# Substitutions in a minibinder against a TerD domain-containing protein

The target was a TerD domain-containing protein.

Target sequence: MNGLSKGIHKVEIALRWDPNPAGQPPVDLDIVAATYPAGDPYGDPSYVVHFDSRSPDGTIYLDRDSRDGKGFGFDEVMTLELNRLDARYGRVVAGVVIQQRSVRRTFADVPRPGLRIREGYTELAQDDFAGVLGATAASVAEFVRDAAGVWEFRGGVLGFDGDPATFTGSMGALRRP

Starting binder sequence: QREPFSEEELEAMRAILEMIREILERNAGSTSEESEERNRILYQLLFVLSWRYKSEKREYEERQEEREEEEQR

Modelled complex:
């Protein structure tokens, strides 16, 4: 493990996958994020961000909306402006969830999934979800602010196999060093 | 049962989602125990219903495109 990176300011989490063949039900993935209070960073989230839930101060947002993986390049991009995040929040966890319909779907069912986490031109992480093929959702990133206000990135893709409806409240508990 | 949503049902769902978002926005950052539990439930509900709405709207739009193609034959 290399040493901790210096402070993180603005991060892009990008997600892509291939479309299913024509005539088959599409696979739909979403990036989600939760923020946590600085005074209780491992408790309940303060708020949750996804395609239909905005951050209160506009510091965490999605740039693209996925329609079953048919876009060029990345299908979804979430931006985290950590340098602007209010001091009351001390931790952010991001995850990816697979939309469930009548048939249970896991990352094994997603054609060529890809994840890239960057700050500017510096790549912080990349992943193809091969380690979580049996999961319906995965935690993909953690950002923690220290006492000096400096944000640290913690990578690793950790699988979740509970009810996807509970993922945004549970994903923070999946993170381990 | 997989009954497709009508345009009226889609609008009703959109209105419910907007109401939930307004409640969450109004209460952002609240620290009371009751408010935190309510918000946790509402975030879960918002997520599930938003997925359902997204899926039903896509299917509705696909049905309209198919109907328009058939009418042009």
């Amino acid at each position: 493990m290399n040493g901790l990176s210096k402070g993180i300011h603005k991060v892009e989490i990008a997600l892509r996958w291939d479309p299913n063949p024509a005539g088959q039900p599409p696979v739909d993935l979403d990036i989600v994020a939760a923020t946590y209070p600085a005074g209780d960073p491992y408790g309940d989230p303060s708020y949750v961000v996804h395609f239909d839930s905005r951050s209160p101060d506009g510091t965490i947002y999605l740039d693209r909306d996925s329609r079953d993986g048919k876009g060029f390049g990345f299908d979804e991009v979430m931006t985290l402006e950590l340098n602007r995040l209010d001091a009351r929040y001390g931790r952010v966890v991001a995850g990816v969830v697979i939309q469930q319909r009548s048939v249970r779907r896991t990352f094994a069912d997603v054609p060529r999934p890809g994840l890239r986490i960057r700050e500017g031109y510096t790549e912080l992480a990349q992943d193809d979800f091969a380690g979580v093929l049996g999961a319906t959702a995965a935690s993909v990133a953690e950002f923690v602010r220290d006492a000096a206000g400096v944000w640290e990135f913690r990578g690793g893709v950790l699988g979740f196999d509970g009810d996807p409806a509970t993922f945004t409240g549970s994903m923070g508990a999946l993170r381990r060093p | 049962q997989r009954e497709p949503f009508s345009e009226e049902e889609l609008e009703a769902m959109r209105a419910i989602l907007e109401m939930i978002r307004e409640i969450l926005e109004r209460n952002a950052g609240s620290t009371s125990e009751e408010s935190e539990e309510r918000n946790r439930i509402l975030y879960q509900l918002l997520f599930v219903l938003s997925w359902r709405y997204k899926s039903e709207k896509r299917e509705y739009e696909e049905r309209q495109e198919e109907r328009e193609e058939e009418e042009q034959r």

All structures were computed, and every statement about binding rests on a prediction, not a measurement.

## The aromatic residues of helix 2

The first candidate changed binder phenylalanine 47 to methionine and was a poorer predicted binder than the starting design. Phe47 had rested against target Val32, His50 and Val97, whereas the methionine variant could not be placed reliably. A rigid ring may suit this largely nonpolar patch better than a flexible chain, and Phe47 was kept.

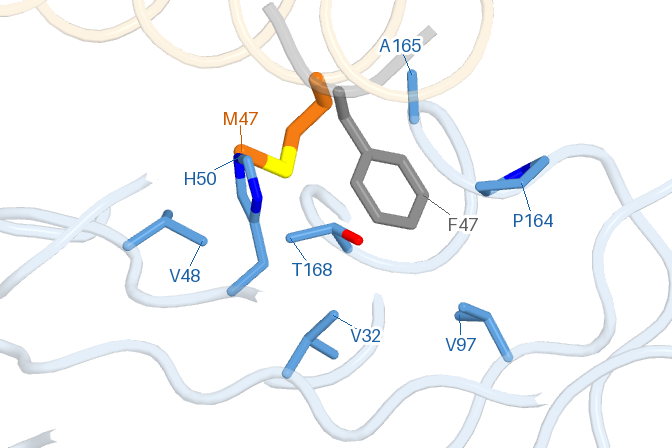
Binder phenylalanine 47 (gray) to methionine (orange), with target residues including Val32, His50 and Val97 in blue. Only one of the repeated predictions is pictured each time, with dashes for its possible hydrogen bonds; some don't hold up in repeat predictions, and the text doesn't count them.

Changing tyrosine 43 to aspartate, one helical turn earlier, brought a predicted loss. The tyrosine had lain against target Tyr47 and Val48, and the model found no dependable binding arrangement with aspartate. A short, charged side chain is probably ill suited to covering those residues. The starting design remained the running best.

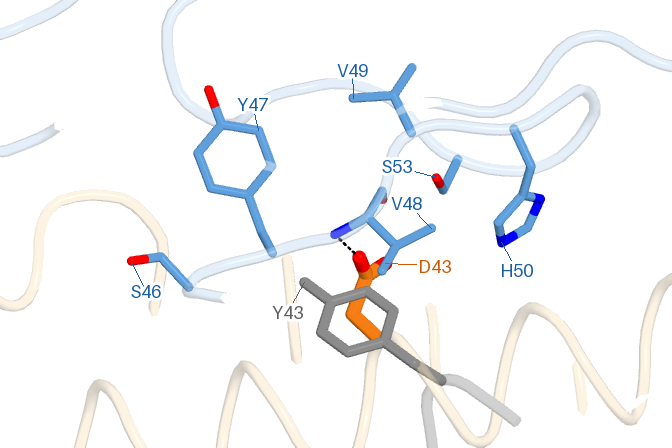
Binder tyrosine 43 to aspartate, with target Tyr47, Val48 and His50.

With tryptophan 51 changed to phenylalanine, the binder was predicted to bind far better, and this candidate became the running best. Trp51 had touched target Phe51, Val97 through Gln100, and Pro164, with a hydrogen bond to Asp30 and a backbone hydrogen bond to Gln99. Phenylalanine gave up those bonds but still met Val97, Gln99 and Pro164. The smaller ring may have fitted the site more comfortably, outweighing the lost polar interactions.

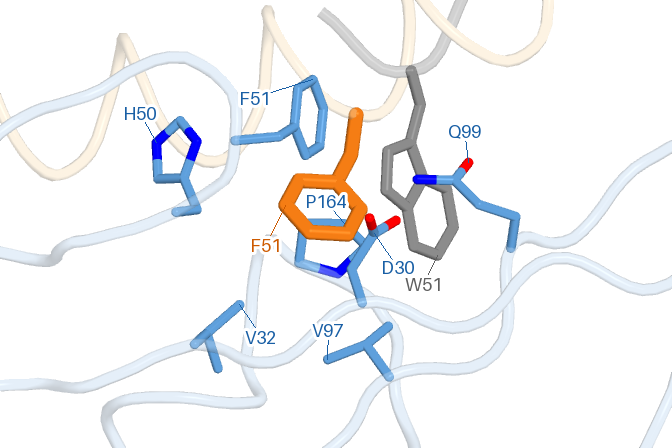
Binder tryptophan 51 to phenylalanine, with target Asp30, Val97, Gln99 and Pro164.

## The flanks of helix 2 and the tail

The substitution of arginine 40 to serine, early in helix 2, gave a predicted gain and was carried forward. Arginine had leaned on target Pro45, whereas serine formed a hydrogen bond to that residue's backbone. Binder Gln44 also reached Pro45 and binder Val48 met target Ala165, although binder Arg58 stopped packing against target Arg101. A small polar side chain plausibly let this end of the helix settle against the target.

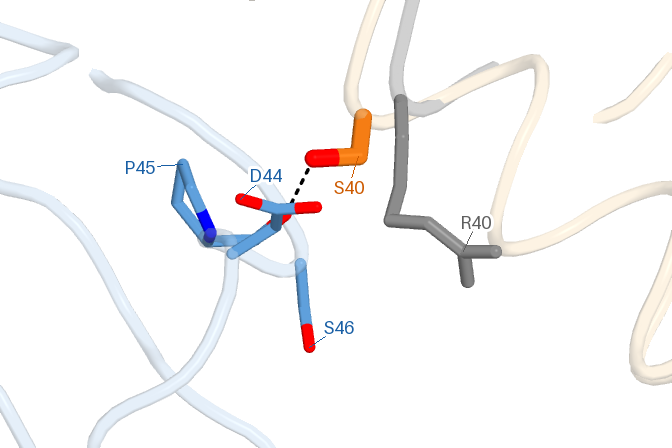
Binder arginine 40 to serine, with target Asp44, Pro45 and Ser46.

At the binder's C terminus, changing arginine 73 to glutamine left predicted binding essentially unchanged. Neither residue made a lasting contact with the target, consistent with this charge mattering little. The substitution was not retained.

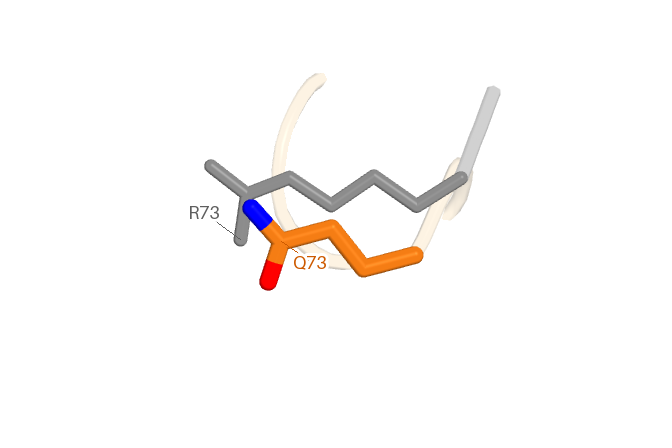
Binder arginine 73 to glutamine, with no target residue near enough to be drawn.

A candidate changing arginine 58 to lysine in helix 2 was about as likely to bind as the running best, by the model. Arg58 had been close to the like charges of target Arg67 and Arg101, and lysine only grazed Arg101. Because lysine is also positive, any repulsion may have persisted. Arg58 stayed.

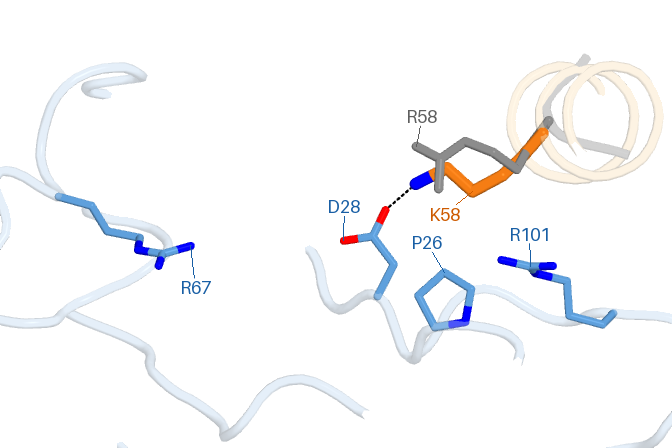
Binder arginine 58 to lysine, with target Asp28, Arg67 and Arg101.

## The contact face of helix 2

Changing tyrosine 43 to histidine produced a poorer predicted binder, which was set aside. Histidine still touched target Tyr47 but lacked the tyrosine's contact with Val48. Together with the aspartate result, this suggested that the position benefits from a ring large and hydrophobic enough to span both residues.

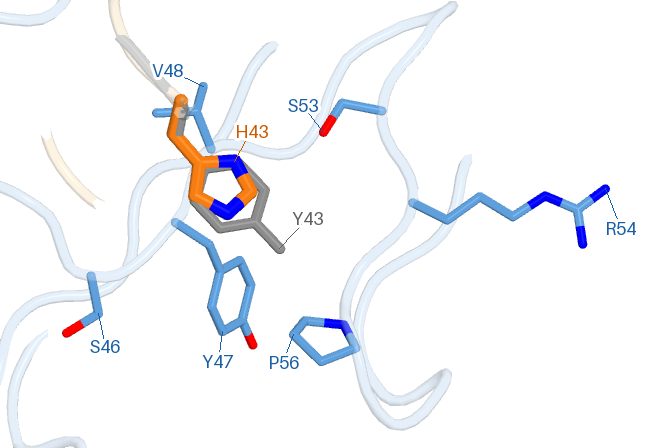
Binder tyrosine 43 to histidine, with target Tyr47, Val48 and Ser53.

When serine 50 was changed to lysine, the modelled interface deteriorated sharply. Serine had sat against target Phe51 and Asp52 and formed a hydrogen bond with the aspartate. Lysine instead lay along target His50 and Phe51, bonding to the backbone of the latter, and a new salt bridge between binder Arg58 and target Asp28 did not compensate. Despite the nearby negative charge, the site appeared to favor a short hydrogen-bonding side chain, and Ser50 was kept.

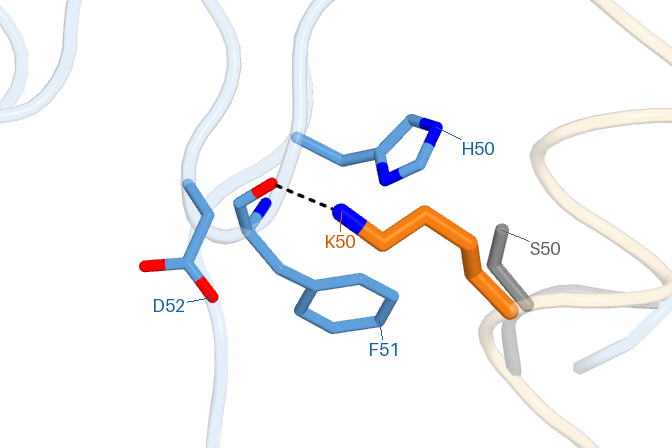
Binder serine 50 to lysine, with target His50, Phe51 and Asp52.

The substitution of binder phenylalanine 51 to valine caused a large predicted loss and was dropped. In the running best, the ring covered target Val97, Ile98, Gln99, Pro164 and Ala165, but valine reached only Gln99 and the target's own Phe51. Contacts shifted elsewhere too, with binder Ser40 and Gln44 losing their interactions with target Pro45. Valine is hydrophobic, but it was probably too short to fill the site.

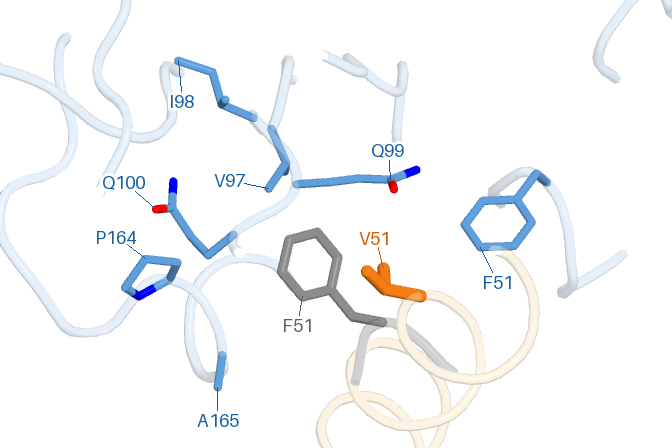
Binder phenylalanine 51 to valine, with target Phe51, Val97, Gln99 and Pro164.

With serine 40 changed to tyrosine, the design was predicted to bind worse. The ring rested on target Asp44 and Pro45 in place of the serine's hydrogen bond to the backbone. Binder Gln44 lost target Pro45 and binder Phe47 lost target Val32, although binder Arg21 and Arg58 gained contacts with target Asp52 and Asp28, respectively. As with the original arginine, bulk here seemed to disturb neighboring packing, and serine remained.

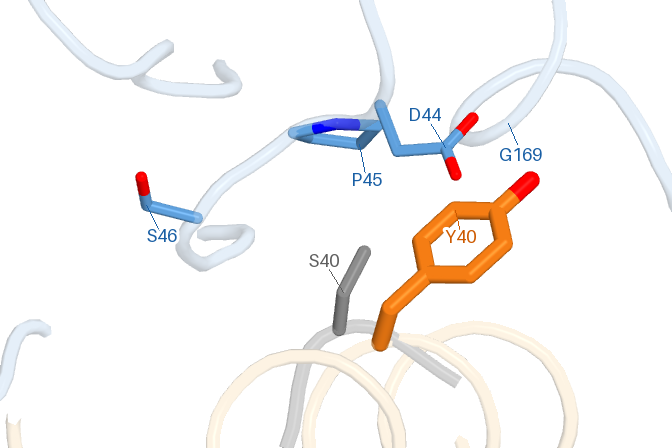
Binder serine 40 to tyrosine, with target Asp44, Pro45 and Gly169.

Farther along the helix, changing glutamate 59 to tyrosine made no appreciable difference to predicted binding. Glutamate had touched target Arg101, whereas tyrosine found no consistent partner, and binder Val48 lost its contact with target Ala165. Neither contact appeared decisive, and the running best stood.

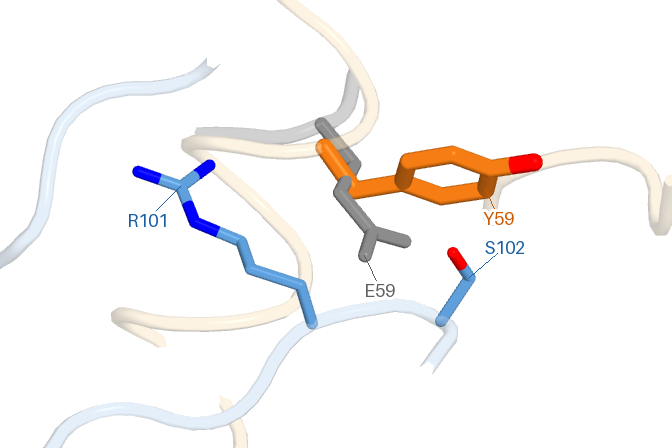
Binder glutamate 59 to tyrosine, with target Arg101 and Ser102.

Changing binder phenylalanine 51 to glutamine made the design much less likely to bind, by the model. The ring's packing between target Val97 to Gln99 and Pro164 to Ala165 gave way to a complex too uncertain for contacts to be assigned. A flexible polar amide presumably could not replace a broad nonpolar face, and phenylalanine was retained.

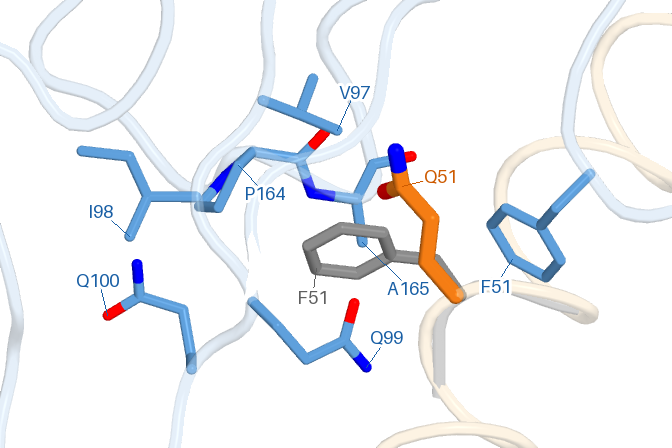
Binder phenylalanine 51 to glutamine, laid onto the earlier design's pose, with target Val97, Gln99 and Pro164.

## Helix 1 and the surface around the target's aspartates

In helix 1, the substitution of leucine 17 to isoleucine yielded a better predicted binder, which became the running best. Both side chains only brushed target Asp52, so direct contact did not explain the gain. Elsewhere, binder Arg21 acquired a hydrogen bond to the Asp52 backbone, and binder Phe51 reached target Gln100. The altered branching may have acted indirectly by adjusting how the helices sat.

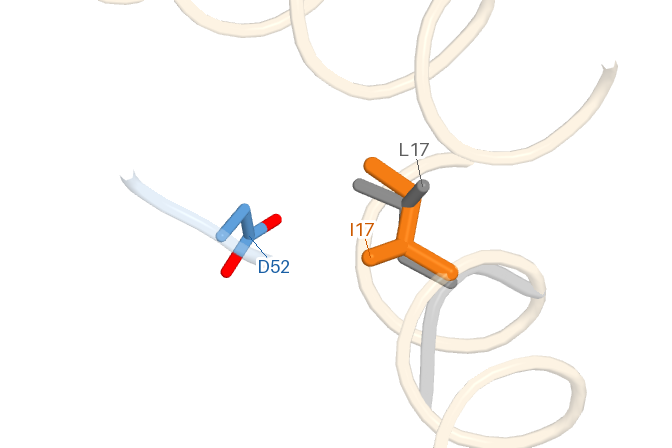
Binder leucine 17 to isoleucine, with target Asp52.

Changing binder phenylalanine 51 to asparagine led to a large predicted loss, and the candidate was discarded. Phenylalanine had by now engaged target Val97 through Gln100, Pro164 and Ala165, while the asparagine variant had no trustworthy placement. Being both small and polar, asparagine probably combined the drawbacks of valine and glutamine.

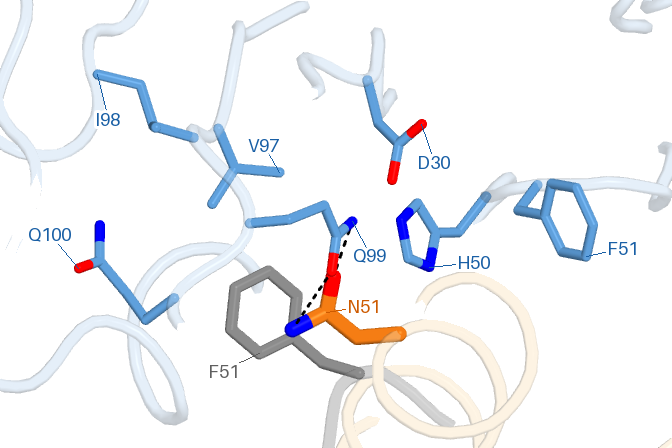
Binder phenylalanine 51 to asparagine, with target Asp30, Val97, Gln99 and Gln100.

After lysine 54 in helix 2 was changed to tyrosine, the modelled interface deteriorated greatly. Lysine had formed salt bridges with target Asp28 and Asp30 while lying against target Phe51 and Gln99. Tyrosine kept the Phe51 contact and formed a hydrogen bond to Asp52, but the salt bridges disappeared. New contacts from binder Arg58 and Glu59 to target Arg101 and Ser102 did not make up the difference. The acidic pair seemed to need a positive partner, and Lys54 stayed.

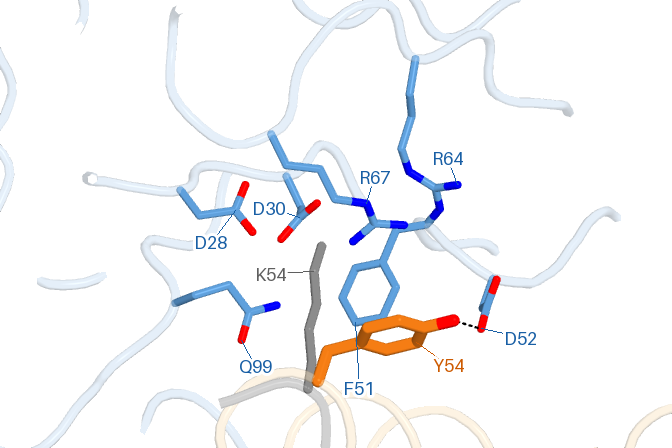
Binder lysine 54 to tyrosine, with target Asp28, Asp30, Phe51 and Asp52.

The substitution of arginine 58 to lysine recurred, now alongside Ile17, and was neutral in the prediction. Arginine had been near the positive charge of target Arg101, and lysine made only glancing contact with Pro26 and Arg101. Neither appeared to contribute much, and the running best was unchanged.

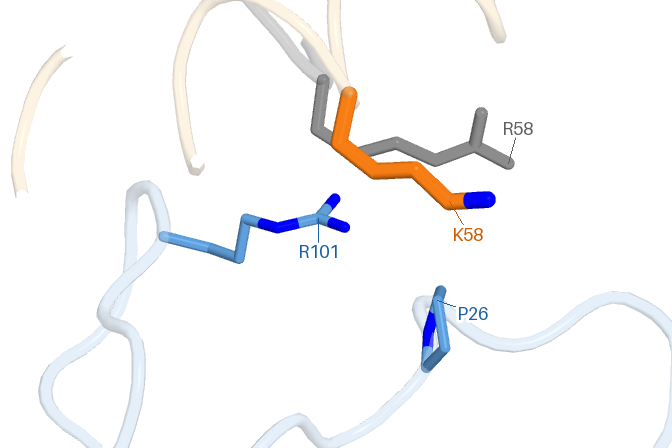
Binder arginine 58 to lysine, with target Pro26 and Arg101.

A candidate changing arginine 21 to lysine in helix 1 was predicted to bind about as well as the running best and was not adopted. Lysine preserved the salt bridge with target Asp52 but lost the hydrogen bond to its backbone, and binder Phe51 lost target Gln100. These same contacts had appeared with Ile17, so their loss without penalty cast doubt on them as the source of that earlier gain.

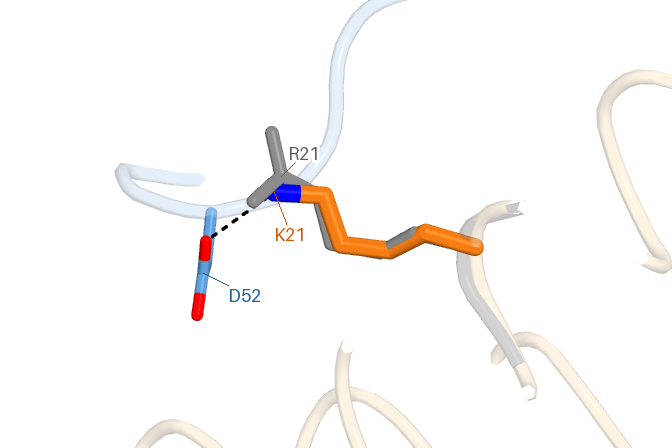
Binder arginine 21 to lysine, with target Asp52.

## The interface as a whole

The best design combined leucine 17 to isoleucine, arginine 40 to serine and tryptophan 51 to phenylalanine. It was a far better predicted binder than the starting design, and its interface was modelled with confidence.

Final binder sequence: QREPFSEEELEAMRAIIEMIREILERNAGSTSEESEERNSILYQLLFVLSFRYKSEKREYEERQEEREEEEQR

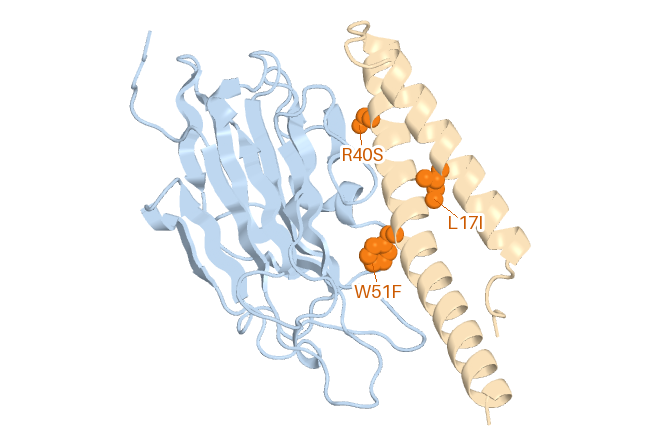
The final complex, with the target in pale blue, the binder in pale orange and the side chains that differ from the start as orange spheres.

The predictions favored a row of aromatic side chains on binder helix 2: Tyr43 against target Tyr47 and Val48, Phe47 against target Val32, His50 and Val97, and Phe51 against target Val97 through Gln100, Pro164 and Ala165. At binder position 51, phenylalanine was strongly preferred over the larger tryptophan, the shorter valine and the polar amides.

Around this row, the model favored small hydrogen-bonding residues, with Ser40 at the backbone of target Pro45 and Ser50 at target Asp52, together with a positive Lys54 at target Asp28 and Asp30. In helix 1, isoleucine was preferred to leucine at position 17 for reasons that remained unclear, and either arginine or lysine at position 21 could pair with target Asp52. Binder positions 58, 59 and 73 were indifferent to the substitutions tried. By these predictions, a binder for this target should avoid smaller or more polar replacements for Tyr43, Phe47 and Phe51, long or bulky side chains at positions 40 and 50, and loss of the positive charge at position 54.